# Reshaping a nanobody against a cupin domain

The target is an (S)-ureidoglycine aminohydrolase cupin domain-containing protein from saccharomyceta.

Target sequence: MALPFKHFAKAQSDFKPPLIANENAFLGDIVSSTDTEKPITSGFYRLEKGTPLVYTYTYHETKIIVEGEFDITDETGQSVHAVAGDVFYFPKGSVITFTTKSYGLGFFTGQRKEGAA

Starting nanobody: QVQLVESGGGLVQAGDSLRLSCAASGRGFSTYFMGWFRQALGKEREFVAVILRGGVVTYYTDSVKGRFTISRDNAKNTVYLQMNSLKPEDTAVYYCARSDSEGIFSFSDTSEYDYWGQGTQVTVSS

Predicted structure:
């Protein structure tokens, strides 16, 4: 059975993730695998300056920052100022806080079903 | 089950300090987010401070930054609010709250918290 790839041209600029939390946190999924046991889901996360987003991961996720900036803090107090090109791994079970002084945009892939964020 | 019991409220003068305690019953205290909220007469309950389960990361409402400090002692199942340089506008009933949230945690939203104490009155006279 043939398995064609999917192409999302200019997704970084053209996909507009919806508001999901507070006044300022936007997240949307663009594609998910159909695997029932070990699905992966990719999408974009945008944060505007404002309320910090606190997130508890129930799955493993990687994220690359593609625009702007974030300050990303884990529960040990480790904090990184992230810019475009920076890659993160958020382990299942971790608590991560996202803030920004302006805005930030990240592309993620998490081991979860669509809409499970 | 889970009970949260606040203590340490009282009548003080402007500029004084006061330390609130919140004793939590039940197991697993160290795995929960803990917050303080307050409600002045005739107003809605408002966010004051939150401490994440690791005890290191904290957030405060702007009007208390630099004056109030939230902390937790996981061995004693207790969360504290140290309130320094108290002002009459800090007069309120102070509530301890616990969140079991996974995923998004909107820490200033009362609906994120599953358990609440009965409150302790703090009155700051000028």
């Amino acid at each position: 059975m043939a398995l064609p790839f999917k192409h999302f041209a200019k997704a970084q600029s053209d996909f507009k993730p919806p508001l999901i939390a507070n006044e300022n946190a936007f997240l949307g999924d663009i594609v998910s695998s159909t695997d029932t046991e070990k699905p992966i889901t990719s999408g974009f996360y945008r944060l505007e300056k404002g309320t910090p987003l606190v997130y508890t991961y129930t799955y493993h996720e990687t994220k690359i920052i593609v625009e702007g900036e974030f300050d990303i803090t884990d529960e040990t107090g480790q904090s990184v100022h992230a810019v475009a090109g920076d890659v993160f791994y958020f382990p299942k079970g971790s608590v991560i806080t996202f803030t920004t002084k302006s805005y930030g945009l990240g592309f993620f892939t998490g081991q979860r079903k669509e809409g499970a964020a | 089950q889970v009970q949260l019991v606040e203590s340490g409220g009282g009548l003080v003068q402007a500029g004084d300090s006061l330390r609130l305690s919140c004793a939590a019953s039940g197991r697993g205290f160290s795995t929960y987010f803990m917050g303080w909220f307050r409600q002045a007469l005739g107003k809605e309950r408002e966010f004051v401070a939150v401490i994440l389960r690791g005890g290191v990361v904290t957030y405060y409402t702007d009007s208390v930054k630099g004056r109030f400090t939230i902390s937790r002692d996981n061995a004693k199942n207790t969360v504290y609010l140290q309130m320094n340089s108290l002002k009459p506008e800090d007069t309120a009933v102070y509530y301890c709250a616990r969140s079991d949230s996974e995923g998004i945690f909107s820490f200033s939203d009362t609906s994120e918290y599953d358990y609440w104490g009965q409150g302790t009155q703090v009155t700051v006279s000028s």

The site combines strand and loop residues. The binder's CDR3 pairs backbone to backbone with target Val54 and Thr56 and reaches the target loop from Ile20 to Asn22. CDR1 and CDR2 together meet target Glu75, Val95 and Thr97.

Numbering is sequential along each chain, and residues belong to the binder unless marked as the target's. Each variant is built from, and compared with, the best design so far. Every structure, gain and loss described here is computed rather than measured.

## G54S, F105I and F107Y

With G54S, F105I and F107Y, computed binding goes down sharply. Ser54 adds hydrogen bonds to target Glu75, but Arg53 loses its salt bridge there. Ile105 keeps the backbone bond to target Val54, while Tyr107 loses contact with target Pro52. New hydrogen bonds do not guarantee a gain.

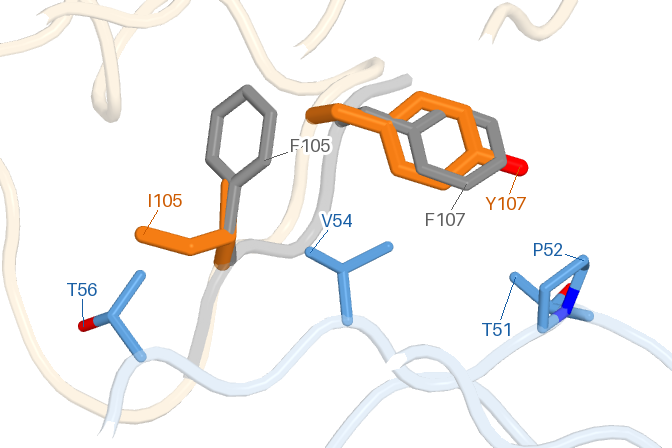
F105I and F107Y, with old side chains gray, new ones orange, and target Pro52, Val54 and Thr56 blue. Dashes in these pictures mark polar contacts in a single prediction; the text counts only contacts that most of the models share.

## F29S, S106L and S108G

The variant with F29S, S106L and S108G ranks higher and is carried forward. Leu106 gives up serine's hydrogen bond to target Asn22 and only grazes that loop. Positions 29 and 108 have no steady contact before or after, so the contacts leave the gain unexplained.

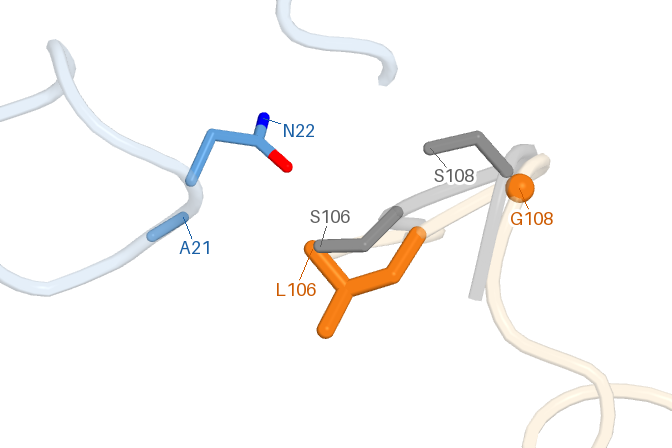
S106L and S108G, shown with target Ala21 and Asn22.

## E102Q, G103A and F105V

E102Q, G103A and F105V rank far lower, with no reliable placement on the target. Previously, Glu102 touched target Thr58, while Gly103 and Phe105 supplied the backbone pairing. Even alanine's methyl group may hinder a conformation open to glycine, though losing the aromatic ring could also matter.

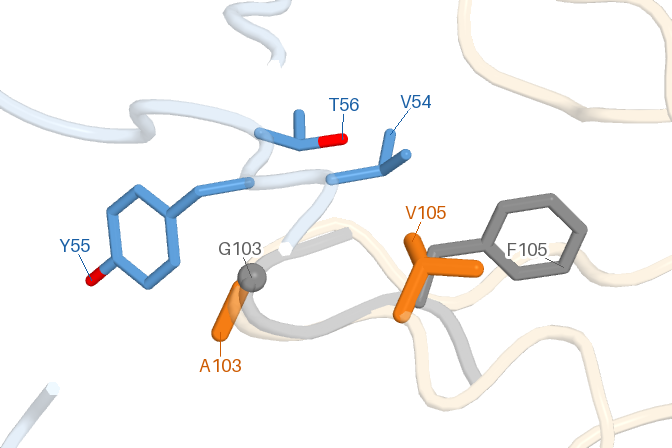
F105V and G103A, with target Val54, Tyr55 and Thr56.

## F33K, Y59L and F107V

Computed binding falls steeply with F33K, Y59L and F107V, and the complex becomes uncertain. The original rings covered target Val95, Thr97, Pro52 and Val54. A charged lysine and smaller aliphatic groups probably suit this largely nonpolar surface less well.

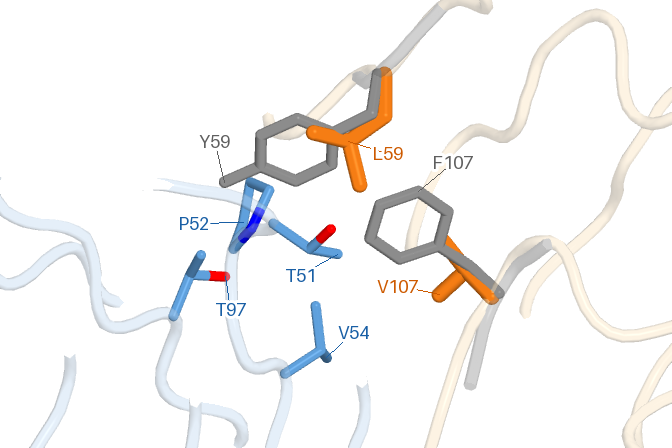
Y59L and F107V overlaid on the earlier pose, with target Pro52, Val54 and Thr97.

## G54D, V57R and S101K

G54D, V57R and S101K raise computed binding, giving the new best design so far. In CDR2, Val57 hardly reached the target. The longer Arg57 hydrogen-bonds to target Thr97 and the backbones of target Thr73 and Val95, a plausible source of the gain. Asp54 also adds packing against target Glu75, while position 101 still only brushes target Thr56.

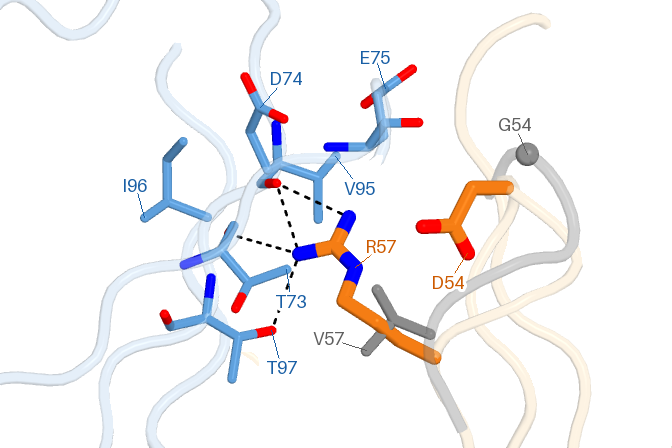
V57R and G54D, with target Thr73, Glu75, Val95 and Thr97.

## R53I, G103R and L106I

The combination R53I, G103R and L106I ranks far lower and cannot be placed reliably. Isoleucine cannot reproduce Arg53's salt bridge to target Glu75, and arginine at 103 may crowd the pairing with target Thr56. L106I moves the branch point of a side chain that rested on target Ala21.

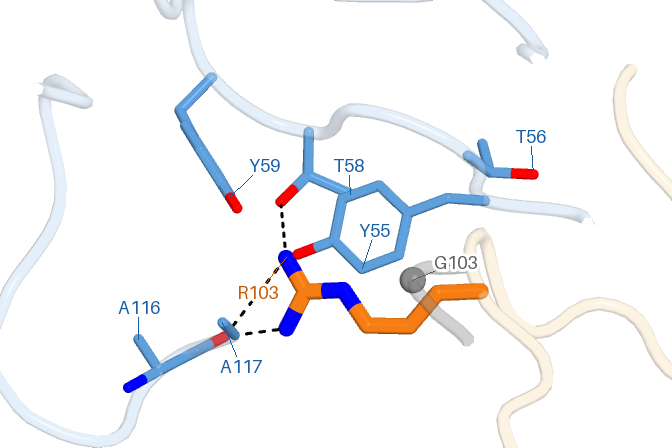
G103R, with target Tyr55, Thr56 and Thr58.

## D54T, F105D and F107L

After D54T, F105D and F107L, computed binding goes far down and the geometry is unresolved. Asp54 lay against target Glu75, and both phenylalanines against target Val54. Burying a carboxylate beside that valine would probably be costly.

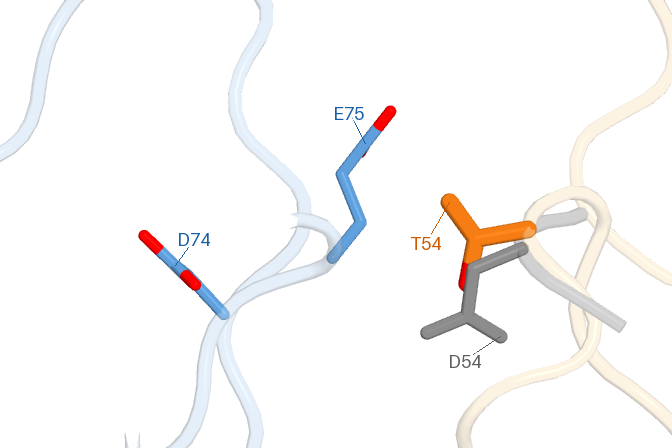
D54T superimposed on the earlier pose, with target Asp74 and Glu75.

## D54Q, R57H and I104L

D54Q, R57H and I104L rank lower. His57 bonds to the backbone of target Asp74 but loses arginine's hydrogen-bond network, perhaps for lack of reach. Gln54 adds a backbone hydrogen bond to target Glu75, and Leu104 trades target Ile20 for target Leu53.

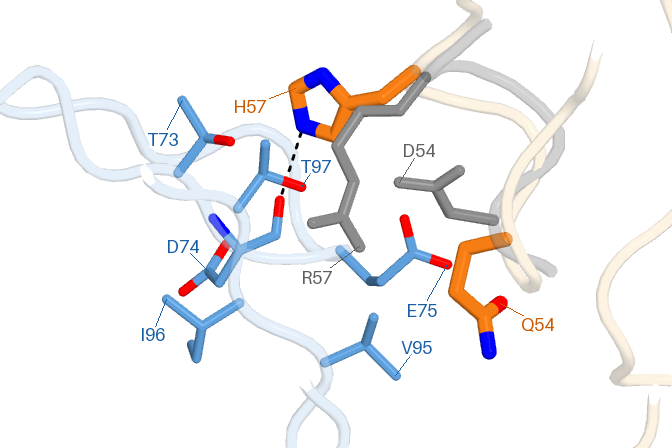
R57H and D54Q, with target Thr73, Asp74, Glu75 and Thr97.

## R53K, G103T and F107Y

Computed binding drops heavily with R53K, G103T and F107Y, leaving no trustworthy pose. Lysine keeps the charge that paired with target Glu75, and tyrosine keeps the ring that met target Val54. Suspicion therefore falls on branched threonine replacing glycine opposite target Thr56, although F107Y also featured in an earlier large loss.

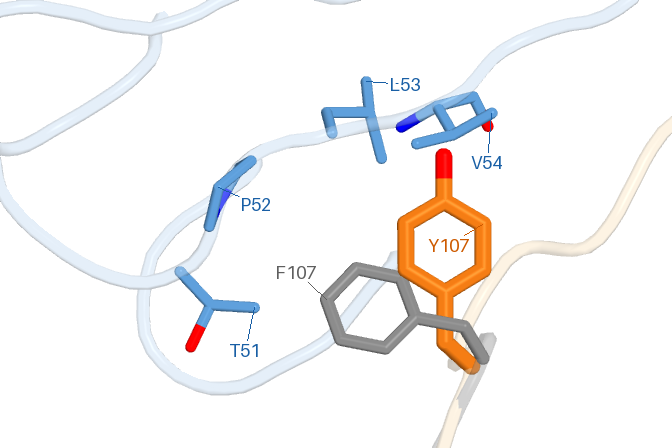
F107Y overlaid on the earlier pose, with target Thr51, Pro52 and Val54.

## R53S, E102Q and L106M

With R53S, E102Q and L106M, computed binding goes up, and all three are kept. Flexible Met106 packs against target Asn22 as well as Ala21, which may help, and Gln102 preserves the contact with target Thr58. Ser53 gives up the salt bridge to target Glu75 and the hydrogen bond to target Gly93, so both appear dispensable here.

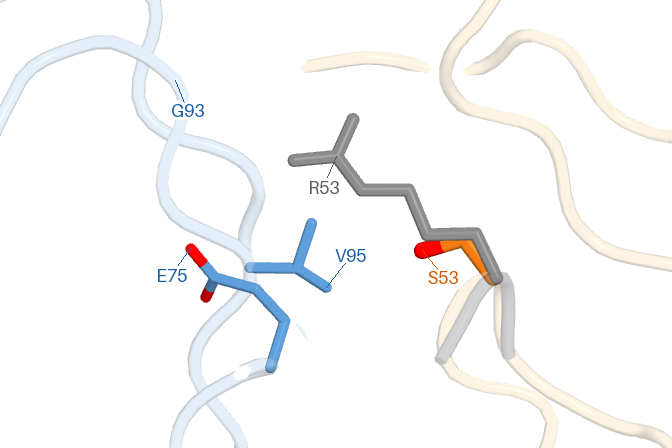
R53S, with target Glu75, Gly93 and Val95.

## R57F, G103L and F107L

R57F, G103L and F107L rank far lower, without a dependable model of the complex. Phenylalanine's ring cannot donate Arg57's hydrogen bonds. The leucines add bulk opposite target Thr56 and remove a ring from target Pro52, so each substitution could contribute.

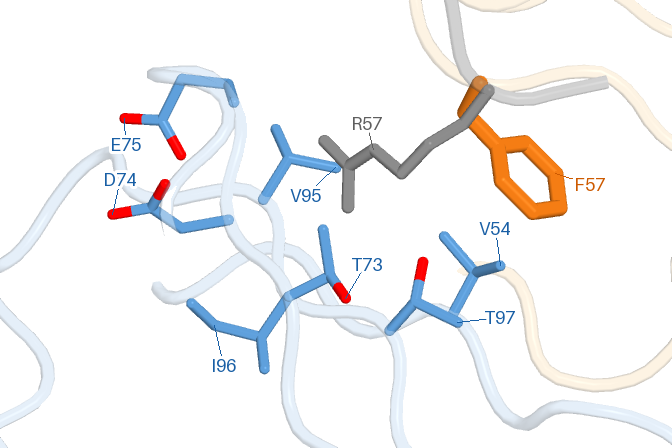
R57F superimposed on the earlier pose, with target Thr73, Val95 and Thr97.

## F33W, F105Y and F107L

A large fall in computed binding follows F33W, F105Y and F107L, and the new contacts are uncertain. The phenylalanines rested on target Val95 and Val54. Even these fairly conservative replacements fare badly together, suggesting that shape matters alongside hydrophobicity.

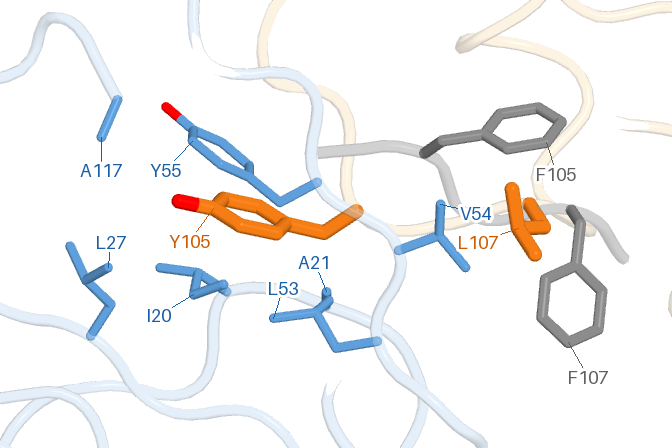
F105Y and F107L, with target Leu53, Val54 and Tyr55.

## F33W, G103D and M106I

The variant carrying F33W, G103D and M106I ranks far lower and finds no convincing fit. Aspartate brings charge and bulk to the pairing with target Thr56. Tryptophan may crowd target Val95, and isoleucine may lack methionine's reach toward target Asn22.

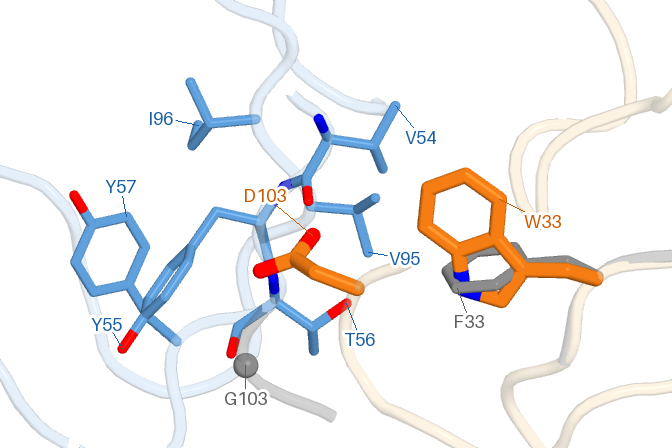
G103D and F33W overlaid on the earlier pose, with target Thr56 and Val95.

## F33Y, S53P and I104L

F33Y, S53P and I104L send computed binding far down. Yet Tyr33 gains a hydrogen bond to target Thr56, Pro53 settles against target Val95, and Leu104 adds target Leu53 to its partners. These contacts do not explain the loss, though proline might strain CDR2.

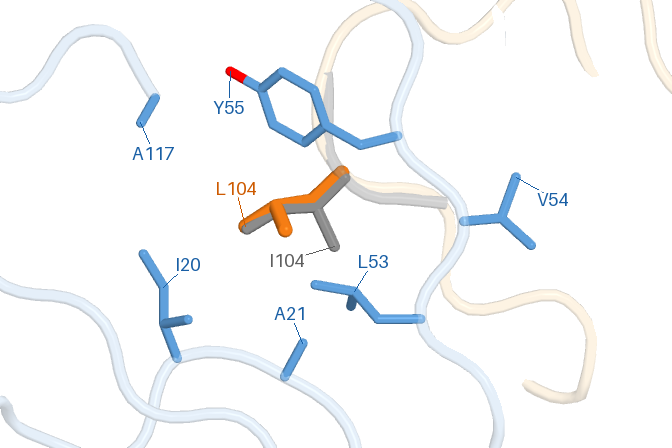
I104L, with target Ile20, Ala21, Leu53 and Tyr55.

## D54G, K101N and G103I

With D54G, K101N and G103I, the design ranks far lower and its placement is unclear. Lys101 made little contact, so likelier causes are losing Asp54's packing against target Glu75 or forcing isoleucine into the pairing with target Thr56.

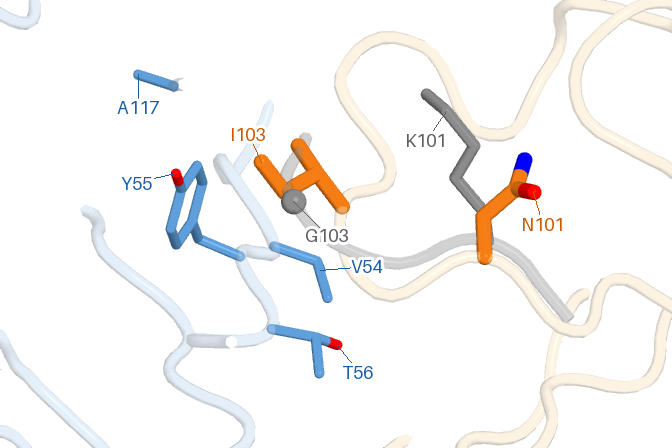
G103I and K101N superimposed on the earlier pose, with target Tyr55 and Thr56.

## F33L, L52E and D54A

Computed binding goes down sharply for F33L, L52E and D54A, with no reliable interface. Glutamate introduces charge where Leu52 met nonpolar target Val54. The smaller residues at 33 and 54 may also loosen packing against target Val95 and Glu75.

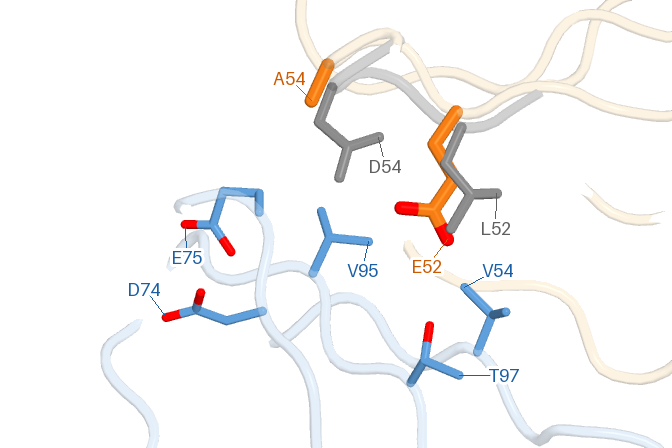
L52E and D54A overlaid on the earlier pose, with target Val54, Glu75 and Val95.

## D54S, R57V and M106S

D54S, R57V and M106S rank lower. Ser53 and Ser54 both hydrogen-bond to target Glu75, and Ser106 replaces methionine's packing with a hydrogen bond to target Asn22. These bonds apparently cannot offset the lost packing and the loss of Arg57's network, as Val57 only skims the surface.

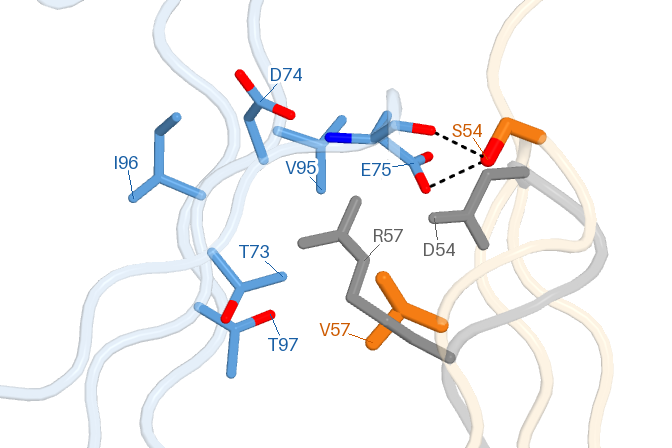
R57V and D54S, with target Thr73, Glu75, Val95 and Thr97.

## K101L, I104E and F105D

K101L, I104E and F105D greatly reduce computed binding and leave the pose in doubt. Lys101 was peripheral, but Ile104 and Phe105 lay against target Ile20, Ala21, Tyr55 and Val54. Carboxylates would probably shed water on this hydrophobic patch without finding compensating partners.

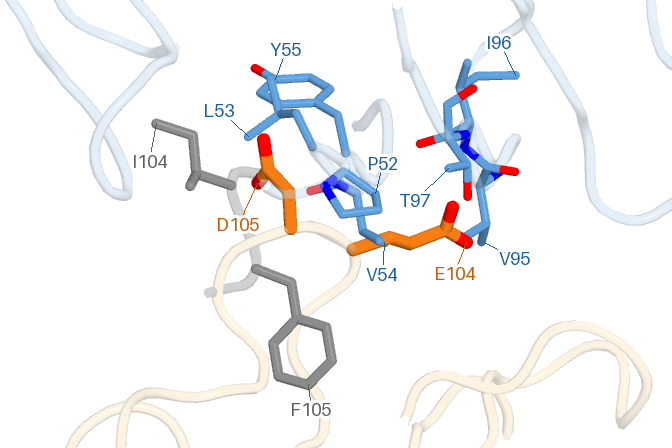
I104E and F105D superimposed on the earlier pose, with target Leu53, Val54 and Tyr55.

## The resulting design

The best design overall comes from the R53S, E102Q and L106M variant. Relative to the start, it carries F29S, R53S, G54D, V57R, S101K, E102Q, S106M and S108G. It ranks far higher than the starting nanobody, and its interface is predicted with confidence.

Final sequence: QVQLVESGGGLVQAGDSLRLSCAASGRGSSTYFMGWFRQALGKEREFVAVILSDGVRTYYTDSVKGRFTISRDNAKNTVYLQMNSLKPEDTAVYYCARSDKQGIFMFGDTSEYDYWGQGTQVTVSS

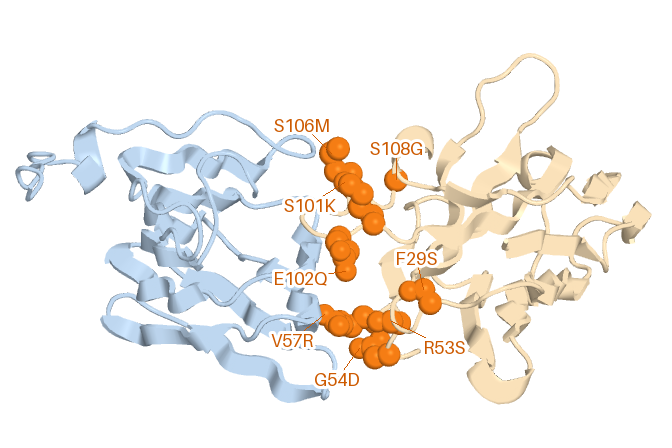
The final complex, with the target pale blue, the binder pale orange and side chains that differ from the start as orange spheres.

## What this target wants

Because substitutions come in groups, preferences at single positions are inferences. The predictions favor a CDR3 that pairs with target Thr56 and Val54 through Gly103 and Phe105, with hydrophobic Ile104 against target Ile20, Ala21 and Tyr55. They also favor nonpolar cover from Phe33 on target Val95, Leu52 on target Val54, and Phe107 on target Pro52 and Val54.

Around that core, they favor a long hydrogen-bond donor, Arg57, reaching target Thr73, Val95 and Thr97. Supporting contacts come from Tyr59 at target Pro52 and Thr97, Asp54 at target Glu75, and flexible Met106 at target Ala21 and Asn22. Positions 53 and 102 need no charge.

The predictions argue against adding a side chain at 103, putting charge on the hydrophobic patch, or replacing the interface phenylalanines, since every variant that does so ranks far lower.